# Nanobody design against SirA

The target was SirA, the sporulation inhibitor of replication protein from Sporolactobacillus.

Target sequence: MRSYHIYLIKDSISEHYFGKEEKLFRLFKDCRSAQDKHLKEVMYRQVCYISHHLDVRRFGMQLQTACSFMPEYTYEDPIHYLKSRRPYSEAVLELRDRELKMTAQGTSDMEVTFFEVLRKLDGHFLAIDFQRRQCAWLNPIKNADFLQSKVDLISRDSVH

Starting nanobody, numbered sequentially along the chain: QVQLQESGGGLVQAGGSLKLSCTASGLTLSSYAVGWFRQIARKKREFVASISSSDGSTNYLDSVKGRFIISRDDAKNTLYLQMNSLKPEDTAVYYCAANPSDLLFFPEEFFLYWGQGTQVTVSS

Computed backbone of the complex, before any changes:
């Protein structure tokens, strides 16, 4: 099972940290893993500073509109589904106040489809795979040609 | 138990130099982005300079660029601020601070640990 945490990064932050995604990854990773409440709170202030709060209702309606034509798509509030059987591919997308949580199984076709929809809705989504220690922009600001060959995530050397 | 302790402040004539030090106990400074802020009476603390933990990159307030140099000595667990060509408007209480993230040095609310401050007074 593949798991992604997707954040909408503010324009100025995404422009400043393009090519420095390792620093953004470390903030999200360290905030998630922090055990001390005060440390976690300070790191979370930085997460809130660099990312947008999502209007889940409004964004959910935009997502439904973009996906409703696809026979693979179903919606069970607040969860969006893409599922195919031949080949087997499944992606489950949950909208939260500051992040999108996606899990996927089978082939990557359905998660790639969600990534393409999200990319068209906004240019500054950052997708994070904490297990594989990878992150990438869904719509790279300065390297659009690269996107076609790396549809799932644009891999960067991970933080060790 | 974490302490940041500044030293090296004092009175100096305009055009003079001072070197501030900040020694840490209870934490390893090289694991933090660290920096200097200053406060003129009754104003918000103003960012002065910072140094990244991961790549050593620095950032400076525009009005101090070329005059101030931030550095650190990891073996001594100490942060420095070399202040040259001092002006009366540099008069302030200077604080060192540590940010657990290596991203943003500017907003004071991102800094977890703070020193007590050291007074710098620049006479005309």
């Amino acid at each position: 099972m593949r798991s992604y945490h997707i954040y909408l990064i503010k324009d100025s932050i995404s422009e400043h940290y393009f090519g420095k995604e390792e620093k953004l990854f470390r903030l999200f990773k360290d905030c998630r893993s922090a055990q001390d409440k005060h440390l976690k709170e300070v790191m979370y202030r930085q997460v809130c500073y660099i990312s947008h709060h999502l209007d889940v209702r409004r964004f959910g309606m935009q997502l439904q509109t973009a996906c409703s034509f696809m026979p693979e798509y179903t919606y069970e509030d607040p969860i969006h589904y893409l599922k195919s059987r031949r080949p087997y591919s499944e992606a489950v997308l949950e909208l939260r106040d500051r992040e999108l949580k996606m899990t996927a199984q089978g082939t990557s076709d359905m998660e790639v489809t969600f990534f393409e929809v999200l990319r068209k809705l906004d240019g500054h989504f950052l997708a994070i795979d904490f297990q594989r220690r990878q992150c990438a922009w869904l719509n790279p600001i300065k390297n659009a040609d690269f996107l076609q060959s790396k549809v799932d995530l644009i891999s960067r050397d991970s933080v060790h | 138990q974490v302490q940041l302790q500044e030293s090296g402040g004092g009175l100096v004539q305009a055009g003079g130099s001072l070197k501030l030090s900040c020694t840490a106990s209870g934490l390893t400074l090289s694991s933090y982005a660290v920096g200097w802020f200053r406060q003129i009476a009754r104003k918000k603390r103003e960012f002065v300079a910072s140094i990244s933990s991961s790549d050593g990159s620095t950032n400076y307030l525009d009005s101090v660029k070329g005059r101030f140099i931030i550095s650190r000595d990891d073996a001594k667990n100490t942060l420095y601020l070399q202040m040259n060509s001092l002006k009366p408007e540099d008069t302030a209480v200077y604080y060192c601070a540590a940010n657990p993230s290596d991203l943003l040095f500017f907003p004071e609310e991102f800094f977890l640990y703070w020193g007590q401050g050291t007074q710098v007074t620049v006479s005309s």

Every structure and binding outcome here came from prediction, and nothing was measured.

## 1. Serine 101 to threonine

Against the starting sequence, serine 101 to threonine was predicted to leave a much poorer binder. In the nanobody's CDR3, Ser101 had hydrogen-bonded to target Gln46, whereas the mutant could not be placed reliably on SirA. Threonine keeps the hydroxyl but adds a methyl branch, which suggested that this position had little spare room.

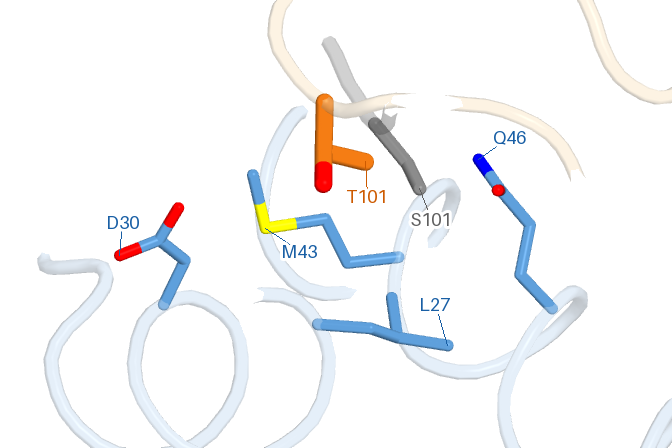
Serine 101 to threonine, overlaid on the parent's pose, with the old side chain gray, the new one orange, and target Leu27, Asp30, Met43 and Gln46 blue. Only one of the repeated predictions is pictured each time, with dashes for its possible hydrogen bonds; the text counts only contacts that most of the models share.

## 2. Leucine 103 to alanine

With leucine 103 to alanine, predicted binding fell far below that of the parent sequence. Leu103 in CDR3 had rested against target Tyr17, Lys23 and Leu24, and without it no dependable binding mode emerged. Alanine was probably too short to cover this patch, formed by an aromatic ring, a leucine and the nonpolar stem of a lysine.

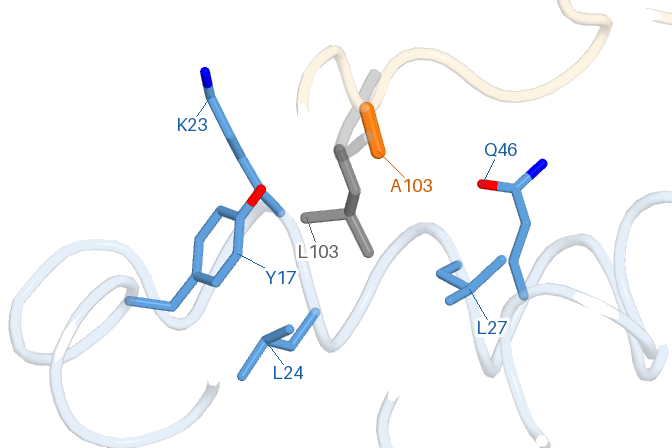
Leucine 103 to alanine, overlaid on the parent's pose, near target Tyr17, Lys23 and Leu24.

## 3. Leucine 29 to phenylalanine

Leucine 29 to phenylalanine counted as a predicted winner for binding and entered the parent sequence. Neither residue at this CDR1 position touched SirA consistently. Elsewhere, nanobody Ser31 gained a backbone hydrogen bond to target Arg26, and nanobody Phe105 gained packing against target Gln46 and Ile50. The larger ring may have acted indirectly, by settling the binding loops.

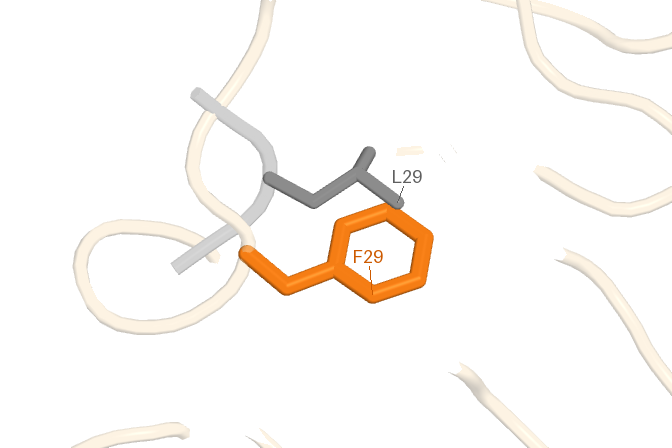
Leucine 29 to phenylalanine, with no target residue close enough to draw.

## 4. Leucine 112 to tyrosine

When leucine 112 to tyrosine was assessed, the mutant underperformed the parent sequence in predicted binding. Leu112 in CDR3 had leaned on target His38. Tyrosine kept that contact, reached target Leu39 and Val42, and hydrogen-bonded to Asp36 in a target loop. The added contacts did not explain the decline, and leucine stayed.

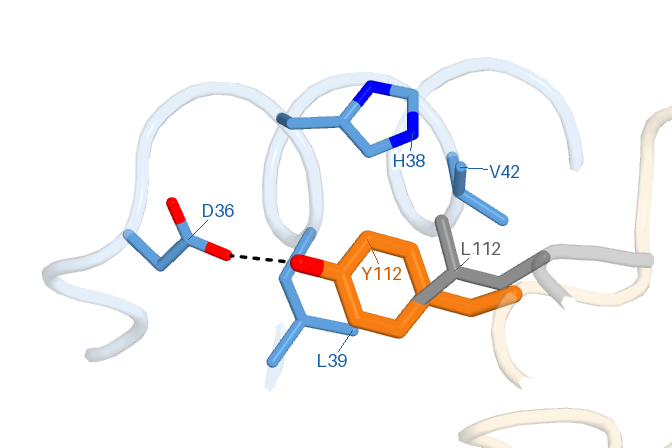
Leucine 112 to tyrosine beside target Asp36, His38, Leu39 and Val42.

## 5. Valine 34 to methionine

The next replacement was valine 34 to methionine. Predicted affinity improved, and it was carried forward alongside Phe29. Neither side chain at this CDR1 position made lasting contact with SirA, so the interface offered no explanation. The longer, more flexible methionine may have filled space within the nanobody and supported its loops.

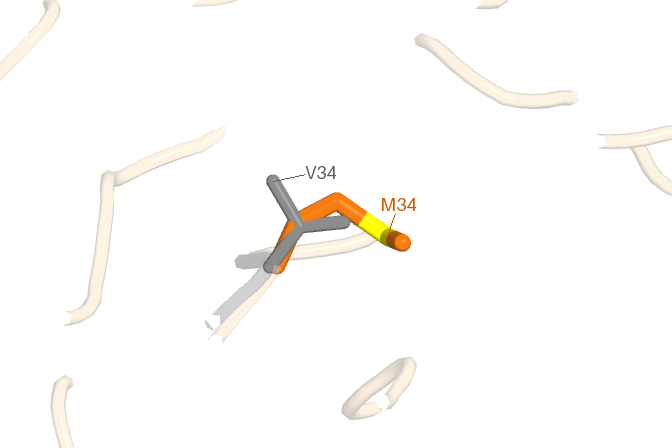
Valine 34 to methionine, with no target residue within drawing range.

## 6. Serine 31 to aspartate, proline 107 to methionine, glutamate 109 to glutamine

Together, serine 31 to aspartate, proline 107 to methionine and glutamate 109 to glutamine were predicted to give a far weaker binder than the parent sequence. In CDR1, Asp31 only grazed target Arg26, where serine had made a backbone hydrogen bond. In CDR3, Glu109 had packed against target Arg45 and bonded to it through the backbone, while the uncharged Gln109 hardly reached it.

Met107 found target Tyr49, unlike the proline, but nanobody Phe105 lost both Tyr49 and Gln46. Nanobody Leu103 traded target Ile50 for Leu27, and Leu104 picked up Tyr49. The loop appeared to have shifted, though no single replacement could be blamed.

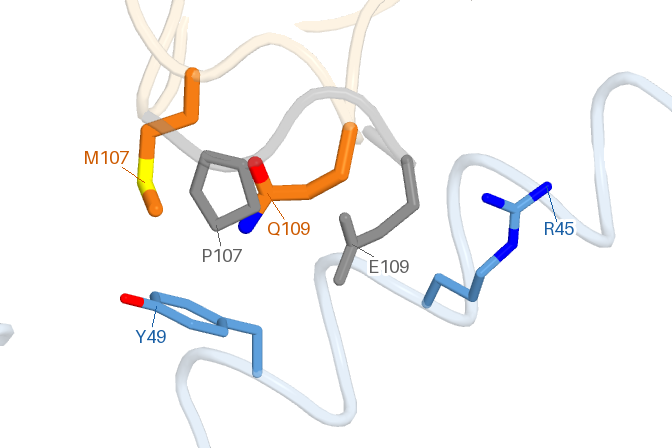
Glutamate 109 to glutamine and proline 107 to methionine near target Arg45 and Tyr49.

## 7. Leucine 112 to tyrosine, with Met34 present

On the parent sequence now carrying Met34, leucine 112 to tyrosine ranked below leucine for predicted binding. Here leucine already covered target His38, Leu39 and Val42, and tyrosine added no partner. The salt bridge between nanobody Asp102 and target Lys23 also disappeared. In both single mutants, the larger ring may have been slightly awkward for the surrounding loop.

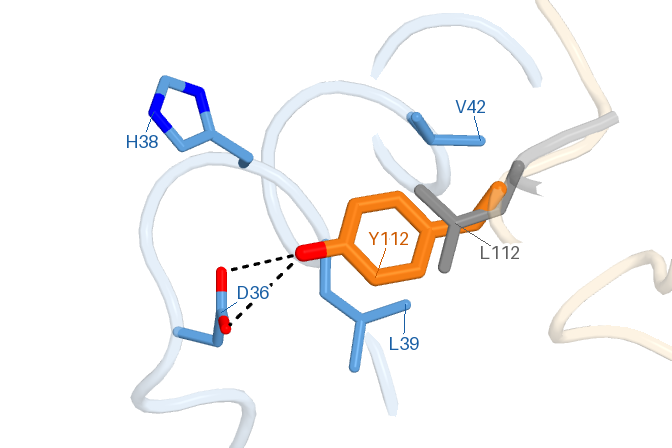
Leucine 112 to tyrosine in the Met34 background, beside target Asp36, His38, Leu39 and Val42.

## 8. Serine 57 to aspartate, proline 100 to leucine, phenylalanine 110 to valine

The combination of serine 57 to aspartate, proline 100 to leucine and phenylalanine 110 to valine was a heavy loser for predicted binding. In CDR2, Asp57 turned a marginal contact into a salt bridge with target Lys20 and a hydrogen bond to His16.

CDR3 gave up more. Pro100 had sat against target Leu39, Val42 and Met43 with a backbone hydrogen bond to Arg26, whereas leucine merely brushed Leu39. Val110 kept packing against target Arg45 and Gln46 but lost Tyr49 and the backbone bond to Gln46. Nanobody Phe105 also left target Gln46 and reached Ile13 and His16. Disrupted nonpolar packing plausibly outweighed the new charge pair, although the replacements were not tested separately.

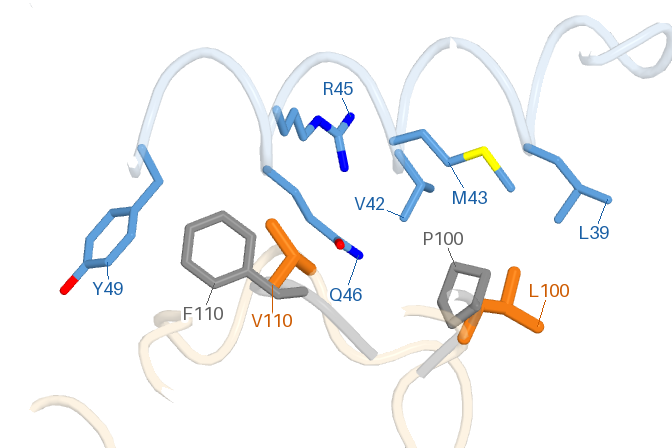
Phenylalanine 110 to valine and proline 100 to leucine against target Leu39, Val42, Met43, Arg45, Gln46 and Tyr49.

## 9. Proline 107 to glycine, leucine 112 to tyrosine, tyrosine 113 to tryptophan

Assessed together, proline 107 to glycine, leucine 112 to tyrosine and tyrosine 113 to tryptophan outperformed the parent sequence in predicted binding, and all three CDR3 replacements were kept. Trp113 reached target Leu39, whereas the old tyrosine had no regular partner. Tyr112 covered the same target residues as leucine, and position 107 stayed off the interface. Nanobody Pro100 lost its backbone bond to target Arg26.

Because Tyr112 alone had twice been unfavorable, the gain probably depended on the broader tryptophan ring, the flexibility of glycine, or the way the three fitted together.

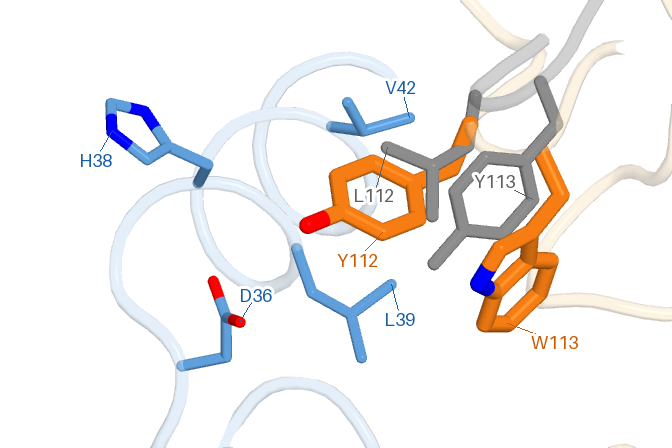
Leucine 112 to tyrosine and tyrosine 113 to tryptophan near target Asp36, His38, Leu39 and Val42.

## 10. Phenylalanine 105 to asparagine

Phenylalanine 105 to asparagine came next, and predicted affinity worsened sharply. The CDR3 ring had lain across target Gln46, Tyr49 and Ile50, on a helical surface. Asparagine offered only a hydrogen bond to Gln46, apparently a poor exchange for covering the aromatic and aliphatic side chains there.

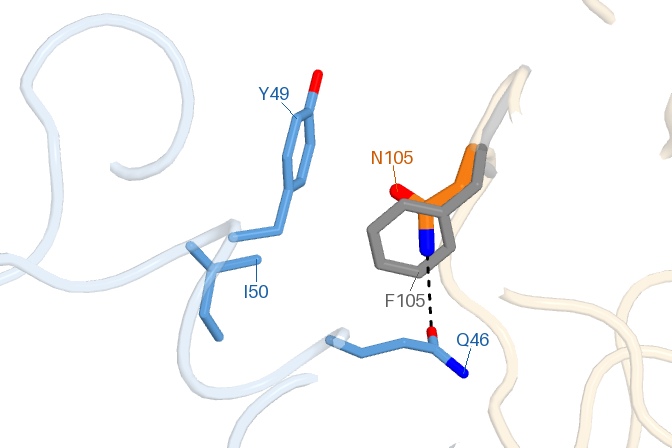
Phenylalanine 105 to asparagine beside target Gln46, Tyr49 and Ile50.

## 11. Aspartate 55 to arginine, serine 57 to phenylalanine, phenylalanine 105 to valine

Against the parent sequence, aspartate 55 to arginine, serine 57 to phenylalanine and phenylalanine 105 to valine were predicted to leave a much poorer binder. Asp55 in CDR2 had formed salt bridges with target Lys20 and Lys23. Arginine, sharing their positive charge, made no stable contact, and nanobody Ser52 also lost its hydrogen bond to Lys23. Phe57 settled against Lys20, but Val105 retained only target Tyr49, losing Gln46 and Ile50. Both the charge reversal and the smaller side chain at 105 could have contributed.

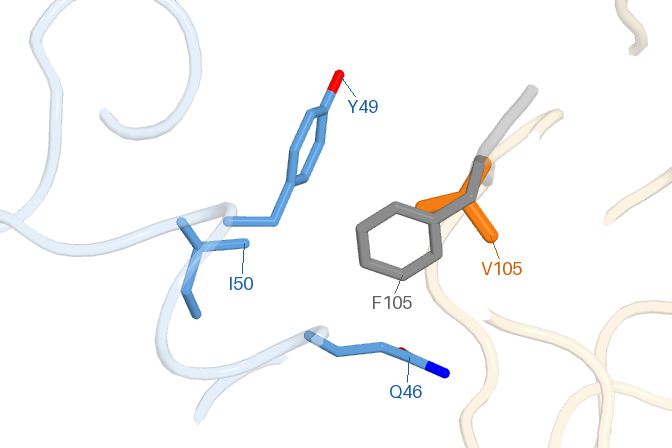
Phenylalanine 105 to valine beside target Gln46, Tyr49 and Ile50.

## 12. Proline 100 to tyrosine

With proline 100 to tyrosine, the mutant stood far below the parent sequence in predicted binding. Tyrosine kept target Leu39 and Met43, reached Asp30 and made a backbone hydrogen bond to Arg26, but it lost Val42. Nanobody Trp113 also came away from Leu39. As with the earlier leucine, a larger residue seemed to fit this nonpolar patch less well than the compact proline, which also restrains the backbone.

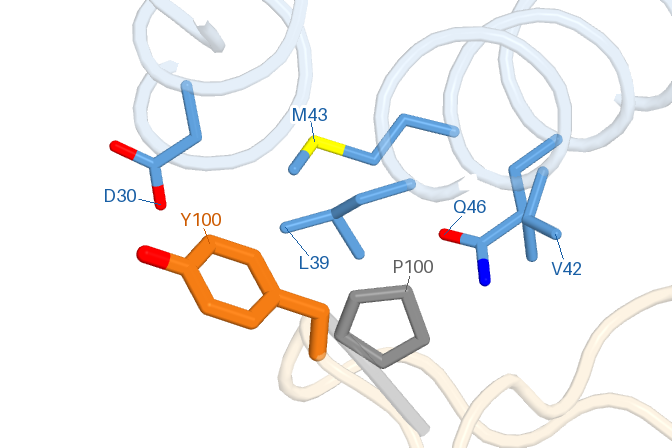
Proline 100 to tyrosine among target Asp30, Leu39, Val42, Met43 and Gln46.

## 13. Serine 101 to proline

Serine 101 to proline was a large predicted loss for binding. Proline kept the contact with target Leu27 and added Arg26, but the hydrogen bond to Gln46 vanished, as proline has neither a hydroxyl nor a backbone NH. Nanobody Pro100, Asp102 and Leu103 also lost packing against target Val42, Lys23 and Ile50, respectively. Taken with the threonine mutant, this suggested a need for a small, unbranched hydrogen-bonding residue.

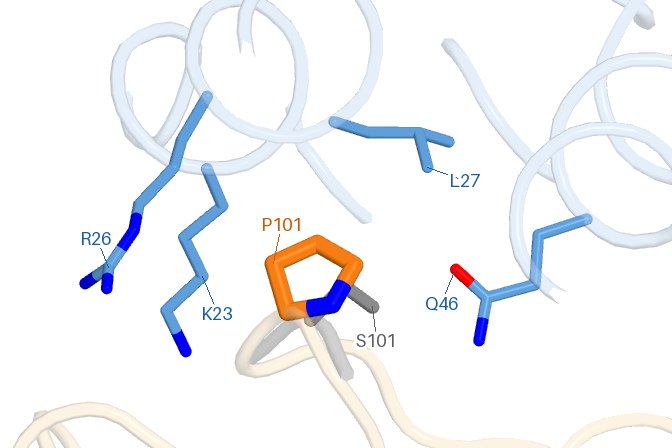
Serine 101 to proline near target Lys23, Arg26, Leu27 and Gln46.

## 14. Leucine 103 to arginine, phenylalanine 110 to tyrosine, tyrosine 112 to leucine

The mutant combining leucine 103 to arginine, phenylalanine 110 to tyrosine and tyrosine 112 to leucine greatly underperformed the parent sequence in predicted binding. Its position on SirA was too uncertain to assign contacts. Previously, Leu103 had touched target Tyr17, Lys23, Leu24 and Ile50, Phe110 had covered Arg45, Gln46 and Tyr49, and Tyr112 had met His38, Leu39 and Val42. Arginine was a likely culprit, bringing positive charge into a nonpolar patch beside a lysine, but its effect was not isolated.

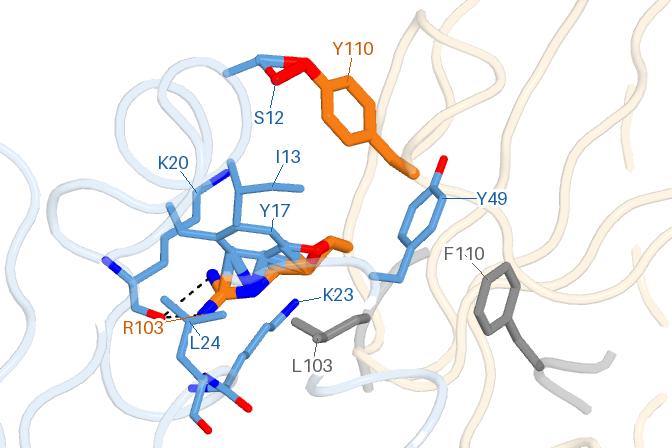
Leucine 103 to arginine and phenylalanine 110 to tyrosine, with target Tyr17, Lys20, Lys23, Leu24 and Tyr49.

## 15. Leucine 104 to isoleucine

The replacement here was leucine 104 to isoleucine. Predicted affinity was roughly maintained, and the parent sequence was retained. Both CDR3 residues made a backbone hydrogen bond to target Tyr17, which probably explained why a similar side chain was tolerated. New contacts from Ile104 to target His16 and from nanobody Leu103 to target Leu27 brought no clear benefit.

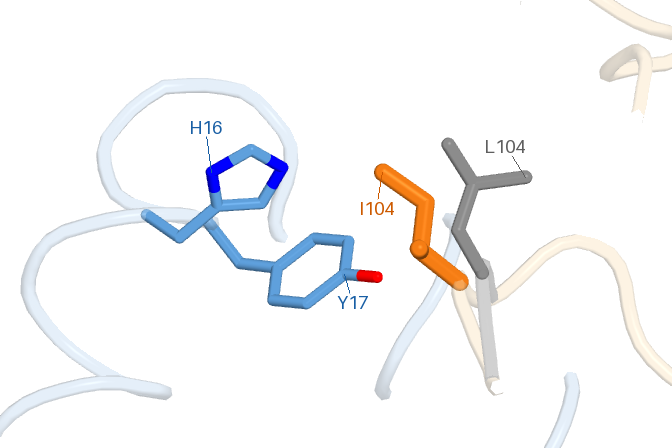
Leucine 104 to isoleucine beside target His16 and Tyr17.

## The best design and what SirA favored

The best design was mutant 9, carrying Phe29, Met34, Gly107, Tyr112 and Trp113. It was predicted to bind far better than the starting nanobody, with a confidently modelled interface.

Final sequence: QVQLQESGGGLVQAGGSLKLSCTASGLTFSSYAMGWFRQIARKKREFVASISSSDGSTNYLDSVKGRFIISRDDAKNTLYLQMNSLKPEDTAVYYCAANPSDLLFFGEEFFYWWGQGTQVTVSS

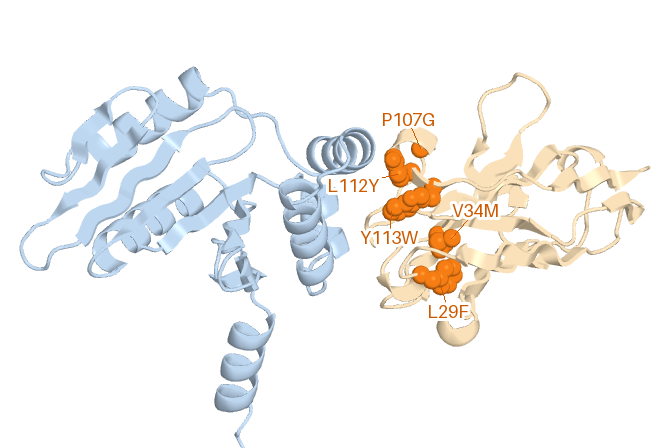
The whole final complex, with SirA pale blue, the nanobody pale orange and the side chains that differ from the start as orange spheres.

The predictions favored nonpolar CDR3 side chains spread over SirA's helices: compact Pro100 against target Leu39, Val42 and Met43, Leu103 against Tyr17, Lys23, Leu24 and Ile50, and phenylalanines at 105 and 110 around Gln46 and Tyr49. Tyr112 and Trp113 extended the coverage around target Leu39, though Tyr112 was favored only in company with Gly107 and Trp113. Away from the interface, Phe29 and Met34 each helped.

Polar contacts in the favored design centered on target Gln46, bonded by nanobody Asn99 and the small Ser101, and on target Lys20 and Lys23, met by acidic Asp55, with Asp102 also pairing with Lys23. Backbone bonds joined nanobody Leu104 to target Tyr17 and Glu109 to Arg45.

The predictions argued against enlarging position 100, putting threonine or proline at 101, and shrinking 103 or 105. Less certainly, since these came in combinations, they disfavored positive charge at 55 or 103 and changes to Glu109 or Phe110. New hydrogen bonds and salt bridges did not rescue mutants that gave up the central nonpolar packing.